Designing a minibinder against a bacterial putative restriction endonuclease domain

A site that mixes hydrophobic side chains with charged ones, many of them on loops, poses a double problem: a binder has to cover the greasy surface while leaving the charges either paired or in water. The site considered here belongs to a putative restriction endonuclease domain-containing protein from bacteria, and the binder is a 65-residue design with three helices.

Target sequence: MATAAKTRSVKFTYEDYLLFPEDGRRHEIMEGEHFVTPSPSTKHQRISLRLSTSLETFLRHNGLGQLFAAPFDVVLSDLDVVQPDILFVSAARSFIVTKKNVQGPPDLVVEIVSETTRKTDEIVKRKIYERHGVPEYWIVDPELETVKVYRMTDQGCVRAAELSRESGDALSTPLLPGLTVPLADIFE

Starting binder: MSEIERRASEYIGFELAREYVPLMYEVFEAHQKRRRRRGLPAELTEEDIEVAVAFIVAIIEVRQQ

Folding the sequences together gives this model.
Amino acid sequence: MATAAKTRSVKFTYEDYLLFPEDGRRHEIMEGEHFVTPSPSTKHQRISLRLSTSLETFLRHNGLGQLFAAPFDVVLSDLDVVQPDILFVSAARSFIVTKKNVQGPPDLVVEIVSETTRKTDEIVKRKIYERHGVPEYWIVDPELETVKVYRMTDQGCVRAAELSRESGDALSTPLLPGLTVPLADIFE
Amino acid sequence: MSEIERRASEYIGFELAREYVPLMYEVFEAHQKRRRRRGLPAELTEEDIEVAVAFIVAIIEVRQQ
């Protein structure tokens, strides 16, 4: 089918995004291109729940900010509309949280990859989050039981850590001082 | 046959293009609304047709997965 050659110059916008069907699939727009994520696996769902629970439990009584989980829209620009698995918005930046979505870069974005989404999450989404100034980005790999941590610095976005369950590592971040989440707790 | 239906039929065939006529017009309405909010003329452009066709193709491709 020759549709790719004719339609690839077309950029979808947030207004187009709002017309995508409610078909149980996760629709995203990145650099004006449409992406669809398959339904998450049981393992993906379990890890998402465990990690969200650890983060929310930490956040509940300290006022540092708000946590959200997919499905939930993050509008980074008219051409970049994503639904991260988990996201955190600091109290200082709470103004980007609207009644319906987040309008701008969250302080932390977490993506839990699958075989079909690994390339998109590690290449396309990392570039988009860097371009929009997302301070910290976690890529959680259920199969390898690893977490790659990307963090914005004065020198640009860098891979600040590559953590593994096998090594007994734990997640921490300057965004959430005092947080420690052993990887064994989320991959179990 | 509308221009958007004709353009879409070049990629997906006449029968499927006709099935998506209502969605095509929703895309057009969204673009007119966006232009009015920005103070621009509301007349549809060639770009609007191209976007509507691309949107229909994207939806069809999702359904075929």
């Amino acid at each position: 089918m020759a549709t790719a050659a004719k339609t690839r110059s077309v950029k979808f916008t947030y207004e187009d995004y709002l017309l995508f069907p409610e078909d149980g699939r996760r629709h995203e727009i990145m650099e004006g291109e449409h992406f669809v994520t398959p339904s998450p696996s049981t393992k993906h769902q379990r890890i998402s729940l465990r990690l969200s629970t650890s983060l929310e439990t930490f956040l509940r009584h300290n006022g540092l900010g708000q946590l959200f989980a997919a499905p939930f829209d993050v509008v980074l620009s008219d051409l970049d509309v994503v639904q991260p698995d988990i996201l955190f918005v600091s109290a200082a930046r709470s103004f980007i949280v609207t009644k319906k979505n987040v309008q701008g870069p969250p302080d932390l974005v977490v993506e839990i990859v699958s075989e079909t989404t690994r390339k998109t999450d590690e290449i396309v989404k990392r570039k988009i989050y860097e371009r929009h100034g997302v301070p910290e980005y976690w890529i959680v790999d259920p199969e390898l039981e690893t977490v790659k941590v990307y963090r914005m610095t004065d020198q640009g976005c860098v891979r600040a850590a590559e953590l593994s369950r096998e090594s007994g590592d734990a997640l921490s971040t300057p965004l959430l001082p005092g947080l420690t989440v052993p990887l064994a707790d989320i991959f179990e | 046959m509308s221009e958007i239906e004709r353009r879409a039929s070049e990629y997906i065939g006449f029968e499927l293009a006709r099935e998506y006529v209502p969605l095509m017009y929703e895309v057009f309405e969204a673009h007119q609304k966006r232009r009015r909010r920005r103070g621009l003329p509301a007349e549809l452009t060639e770009e609007d047709i191209e976007v509507a066709v691309a949107f229909i193709v994207a939806i069809i491709e999702v359904r075929q997965q």

All structures are computer models, and all effects on binding are predicted from them, not measured. Each round mutates the parent, the best binder so far, which is replaced only when a variant improves on it.

Round 1 makes Tyr11→Gln in helix 1 and Ile59→His in helix 3. The tyrosine rests against target Lys6, the isoleucine against target Phe20 and Pro21. The variant is predicted to bind far worse and cannot be placed reliably. Polar histidine may suit that hydrophobic patch poorly, though losing the tyrosine could also matter.

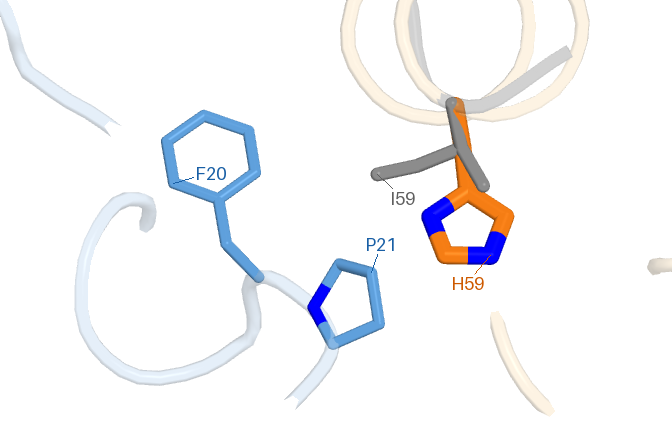
Ile59→His near target Phe20 and Pro21, with the variant laid onto the parent's pose, the old side chain gray, the new one orange and target residues blue. These views use one predicted model apiece and draw its polar contacts as dashes; the description keeps to bonds found in a majority of the models.

Round 2 combines Leu23→Phe in helix 2, where leucine has no steady target contact, with Val51→Phe in helix 3, where valine touches target Val10. Predicted affinity is much lower, and no dependable binding geometry emerges. The two rings together may be too bulky.

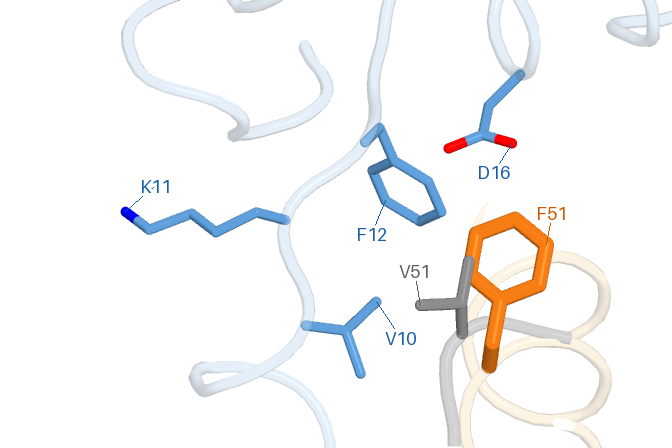
Val51→Phe with target Val10, Lys11, Phe12 and Asp16.

Round 3 tries Ala30→Val in helix 2 and Ile59→Val. The alanine only grazes target Glu15 and Leu19, while the isoleucine lies on target Phe20 and Pro21. The modelled interface improves, and this variant becomes the parent. Binder Val30 now packs against both residues that alanine grazed, and Val59 keeps the isoleucine's partners. Binder Arg34 trades packing on target Glu15 for a hydrogen bond to target Thr13. Filling the gap at position 30 plausibly helps, but neither mutation is tested alone.

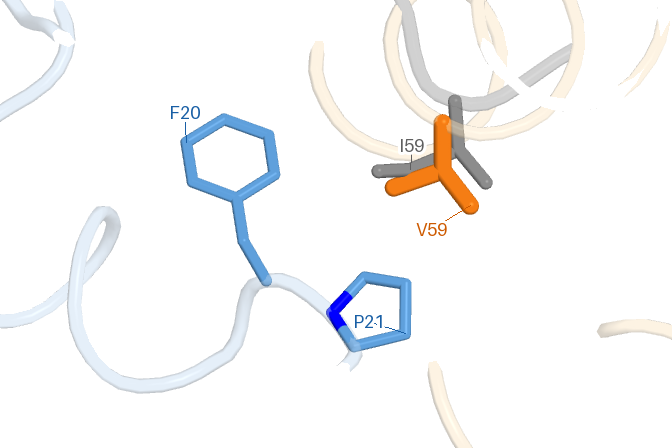
Ile59→Val with target Phe20 and Pro21.

Round 4 introduces Val27→Thr in helix 2 and Phe55→Tyr in helix 3. The valine contacts target Leu19, and the phenylalanine sits among target Phe12, Asp16, Leu19 and Phe20. The pair is predicted to weaken binding greatly, leaving the binder's placement uncertain. Each mutation brings a hydroxyl into a largely nonpolar contact, where shedding its water is probably costly.

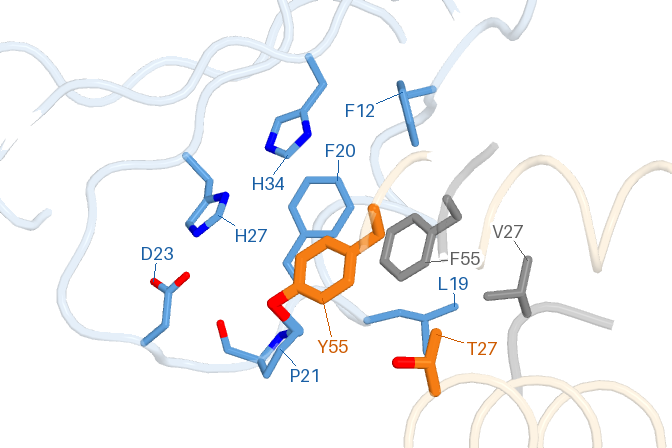
Phe55→Tyr and Val27→Thr with target residues including Phe12, Leu19 and Phe20.

Round 5 pairs Glu26→Lys in helix 2 with Phe55→Lys. The glutamate leans on target Leu19, also one of the phenylalanine's partners. This variant is predicted to bind much worse, with no trustworthy model of the complex. A charge in place of a ring amid hydrophobic neighbours is a likely cause.

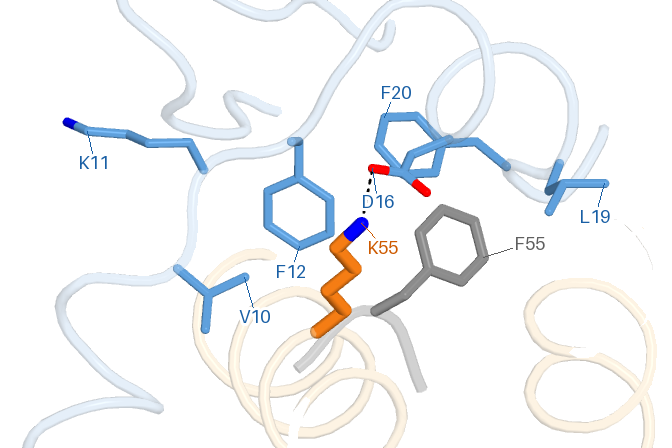
Phe55→Lys with target residues including Phe12, Asp16, Leu19 and Phe20.

Round 6 makes Phe55→Tyr and Val57→Ser, both in helix 3. The phenylalanine faces the target's hydrophobic cluster, whereas the valine has no lasting target contact. Predicted affinity is far lower, and the binding mode is unresolved. The tyrosine hydroxyl is again suspect, although serine could also destabilize the helix.

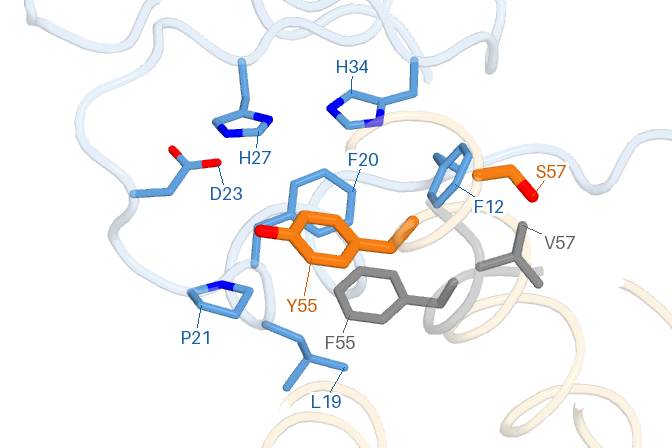
Phe55→Tyr and Val57→Ser with target residues including Phe12, Leu19 and Phe20.

Round 7 introduces Ala58→Trp and Val59→Trp in helix 3. The alanine touches target His34, the valine target Phe20 and Pro21. The change is expected to reduce affinity sharply, and the binder finds no convincing position. Adjacent tryptophans probably need more room than this surface offers.

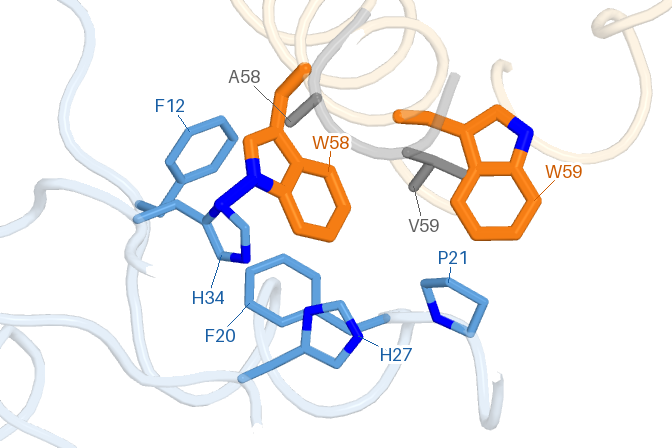
Ala58→Trp and Val59→Trp with target Phe12, Phe20, Pro21, His27 and His34.

Round 8 alters the same contacts with Ala58→Met and Val59→Phe. The modelled interface deteriorates. Both new side chains lie against target Phe20 and Pro21, and methionine also meets target His34, but binder Val51 loses target Phe12 and binder Val62 loses target Val36. Extra bulk may lever the flanking parts of the helix away.

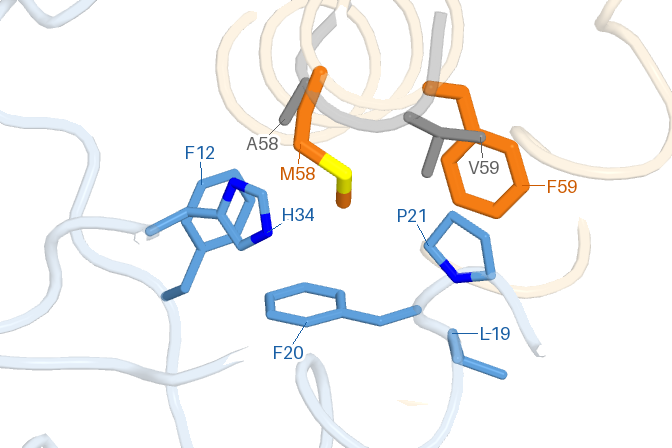
Ala58→Met and Val59→Phe with target Phe12, Leu19, Phe20, Pro21 and His34.

Round 9 combines Val30→Tyr with Phe55→Met. The valine covers target Glu15 and Leu19, next to the phenylalanine's cluster. The result is predicted to bind far worse and has no reliable pose. Methionine may not reproduce the flat ring's fit, or tyrosine may crowd helix 2.

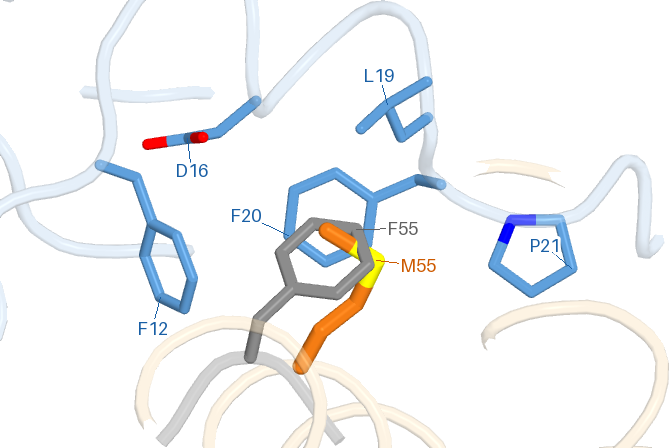
Phe55→Met with target Phe12, Asp16, Leu19, Phe20 and Pro21.

Round 10 makes Leu23→Phe and Arg37→Glu in helix 2. The leucine brushes target Leu19, and the arginine forms a salt bridge with target Glu15. Predicted affinity is lower. Neither new residue holds a target contact, and the binder shifts: its Glu26 and Val27 leave target Leu19, its Val30 leaves target Glu15, and its Arg34 engages target Glu15 and Asp16. Replacing an attractive charge with a repulsive one may drive the movement.

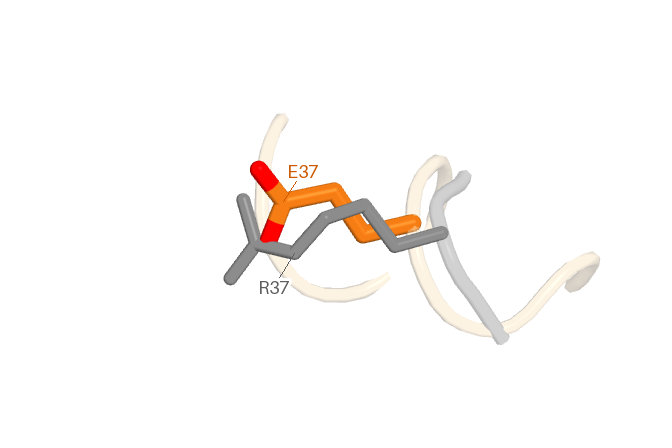
Arg37→Glu, with the parent laid onto the new pose and no target residue near enough to draw.

Round 11 tries Val30→Lys and His31→Arg in helix 2. The valine sits on target Glu15 and Leu19, and the histidine hydrogen-bonds to target Asp16. These mutations are predicted to weaken binding severely, with no settled arrangement of the complex. Although their charges complement the nearby acids, the long side chains may not fit.

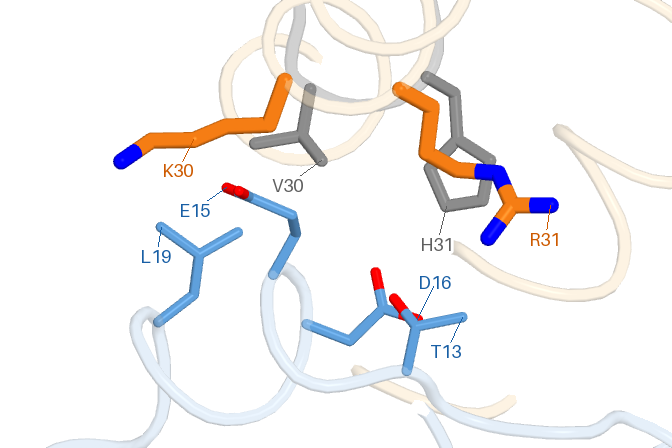
Val30→Lys and His31→Arg with target Thr13, Glu15, Asp16 and Leu19.

Round 12 pairs Ile12→Val in helix 1 with Met24→Gly in helix 2. The isoleucine just reaches target Ala2, and the methionine has no steady target contact. The variant is predicted to bind far better and becomes the parent. Neither new residue keeps contact with the target, though binder His31 now also packs against target Asp16. The contacts do not explain so large a gain.

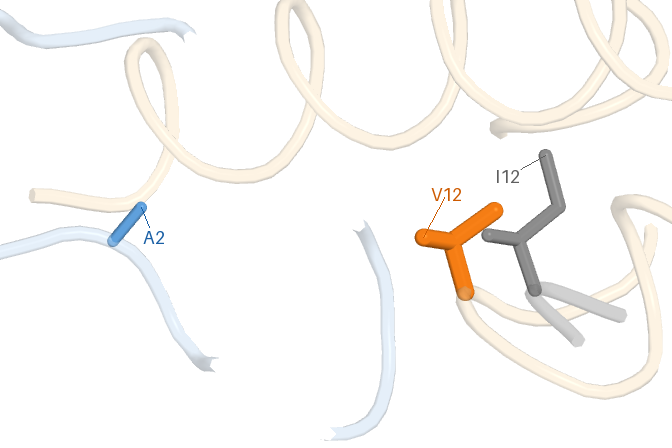
Ile12→Val with target Ala2.

Round 13 introduces Val21→Ala in helix 2 and Leu40→Glu in a loop, both at positions without steady target contacts. Predicted affinity is essentially unchanged, so the parent stays. The new residues also remain off the interface, which probably explains the tolerance, although binder His31 loses its packing against target Asp16.

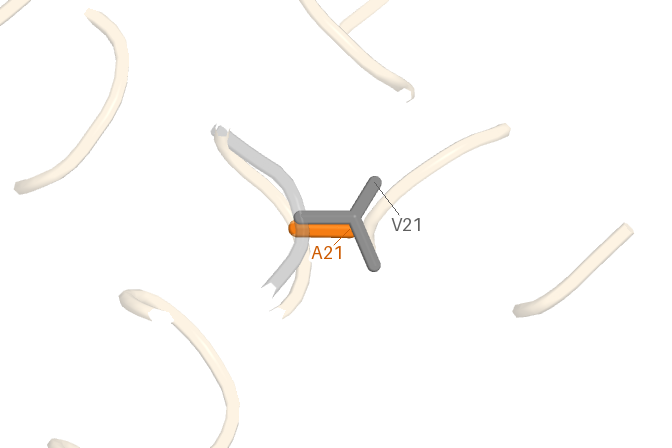
Val21→Ala, with no target residue near enough to draw.

Round 14 combines Phe55→Tyr, at the target's hydrophobic cluster, with Gln65→Phe at the binder's C terminus, where glutamine hydrogen-bonds to target Arg25. The pair is expected to reduce affinity greatly, and no credible pose results. Tyrosine at 55 has now fared similarly with three different companions, which implicates its hydroxyl without isolating it.

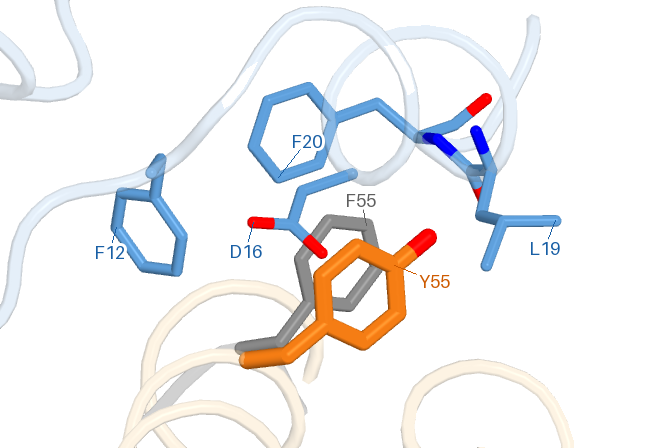
Phe55→Tyr with target Phe12, Asp16, Leu19 and Phe20.

Round 15 makes Arg37→Lys and Val59→Tyr. The arginine pairs with target Glu15, and the valine rests on target Phe20 and Pro21. The modelled interface deteriorates badly. Lysine keeps the charge but loses the salt bridge, perhaps for lack of reach. Tyrosine touches target Pro21 and His27 but not Phe20, suggesting that it is too large for valine's place. Binder Leu23 also picks up target Pro21.

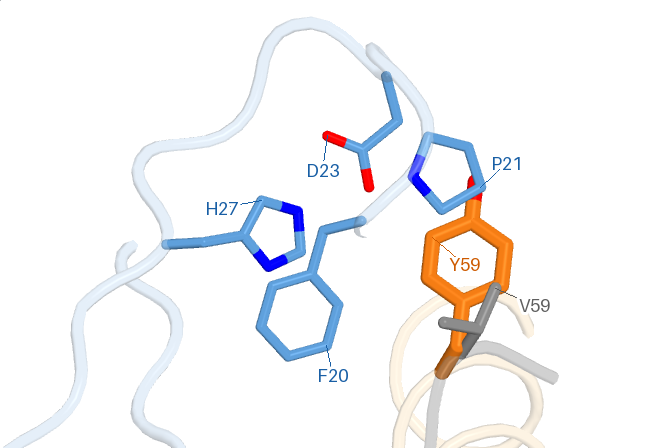
Val59→Tyr with target Phe20, Pro21, Asp23 and His27.

Round 16 tries Val51→Phe and Ala58→Glu. The valine contacts target Val10 and Phe12, while the alanine skims target His34. The variant is predicted to bind worse. Phenylalanine adds a contact with target Asp16, and glutamate meets target Phe12 and hydrogen-bonds to target His34. However, binder His31, Ala54 and Val62 lose packing against target Asp16, Phe12 and Arg25, respectively, so the local gains seem to cost overall fit.

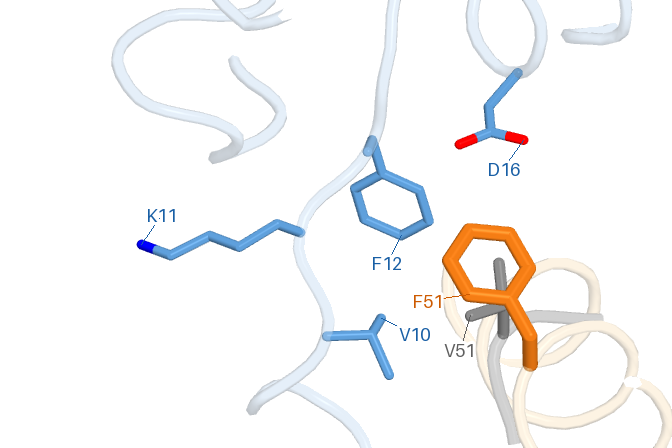
Val51→Phe with target Val10, Lys11, Phe12 and Asp16.

Round 17 pairs His31→Asn with Glu61→Leu in helix 3. The histidine lies against target Asp16 and hydrogen-bonds to it, and the glutamate lightly touches target Lys6. Predicted affinity is higher, and both mutations are carried forward. Asparagine keeps the hydrogen bond, while leucine makes no steady target contact. A more compact donor or one less negative charge could help, but their effects cannot be separated.

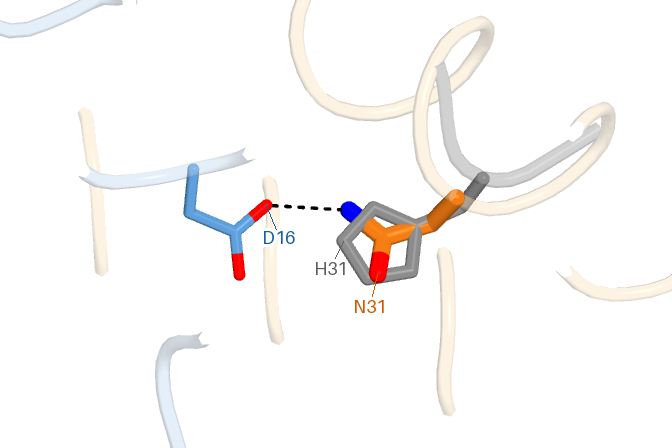
His31→Asn with target Asp16.

Round 18 introduces Leu23→Trp and Val51→Phe. The leucine grazes target Leu19, and the valine sits on target Val10 and Phe12. The variant is predicted to bind much worse and cannot be positioned with confidence. As in round 2, large rings at both positions may obstruct a close approach.

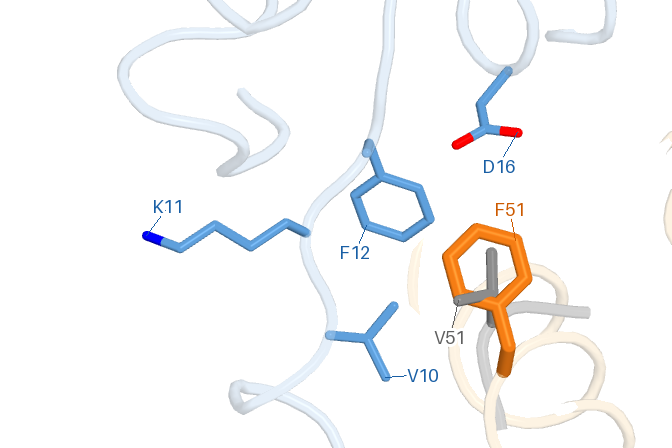
Val51→Phe with target Val10, Lys11, Phe12 and Asp16.

The best design is the one from round 17, predicted to bind far better than the start. It carries Ile12→Val, Met24→Gly, Ala30→Val, His31→Asn, Ile59→Val and Glu61→Leu.

Final binder: MSEIERRASEYVGFELAREYVPLGYEVFEVNQKRRRRRGLPAELTEEDIEVAVAFIVAVILVRQQ

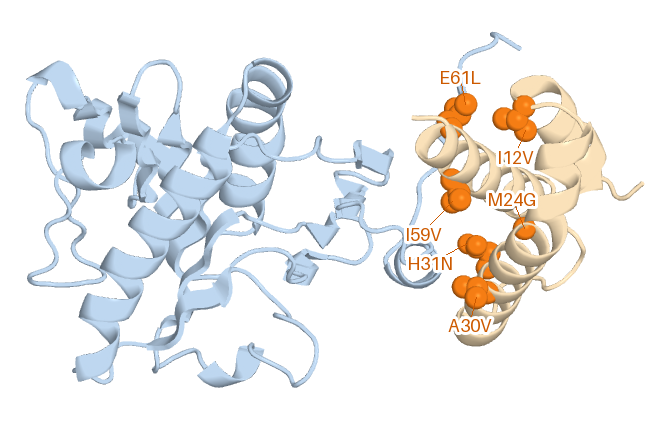
The whole final complex, with the target pale blue, the binder pale orange and side chains that differ from the start as orange spheres.

The predictions favor a closely fitting hydrophobic face on binder helix 3, with Phe55 set among target Phe12, Asp16, Leu19 and Phe20. Small nonpolar side chains flank it: binder Val51 and Ala54 on target Val10 and Phe12, and binder Val59 on target Phe20 and Pro21, with alanine kept at 58. Binder Val62 meets target Val36 and Arg25 and makes a backbone hydrogen bond to the latter.

On helix 2, they favor valines at 27 and 30 over target Leu19, and a compact hydrogen-bond donor, Asn31, facing target Asp16. Arginines complete the modelled interface: binder Arg34 hydrogen-bonds to target Thr13, while binder Arg37 and Arg38 form salt bridges with target Glu15 and Asp78, respectively.

The predictions disfavor tyrosine, lysine or methionine at binder position 55, aromatic rings at 23, 51 and 59, larger side chains at 58, long or bulky ones at 30 and 31, and lysine or glutamate at 37. These preferences are inferred from paired mutations. Positions outside the interface also deserve attention, since the largest predicted gain comes from a pair that makes no steady contact with the target.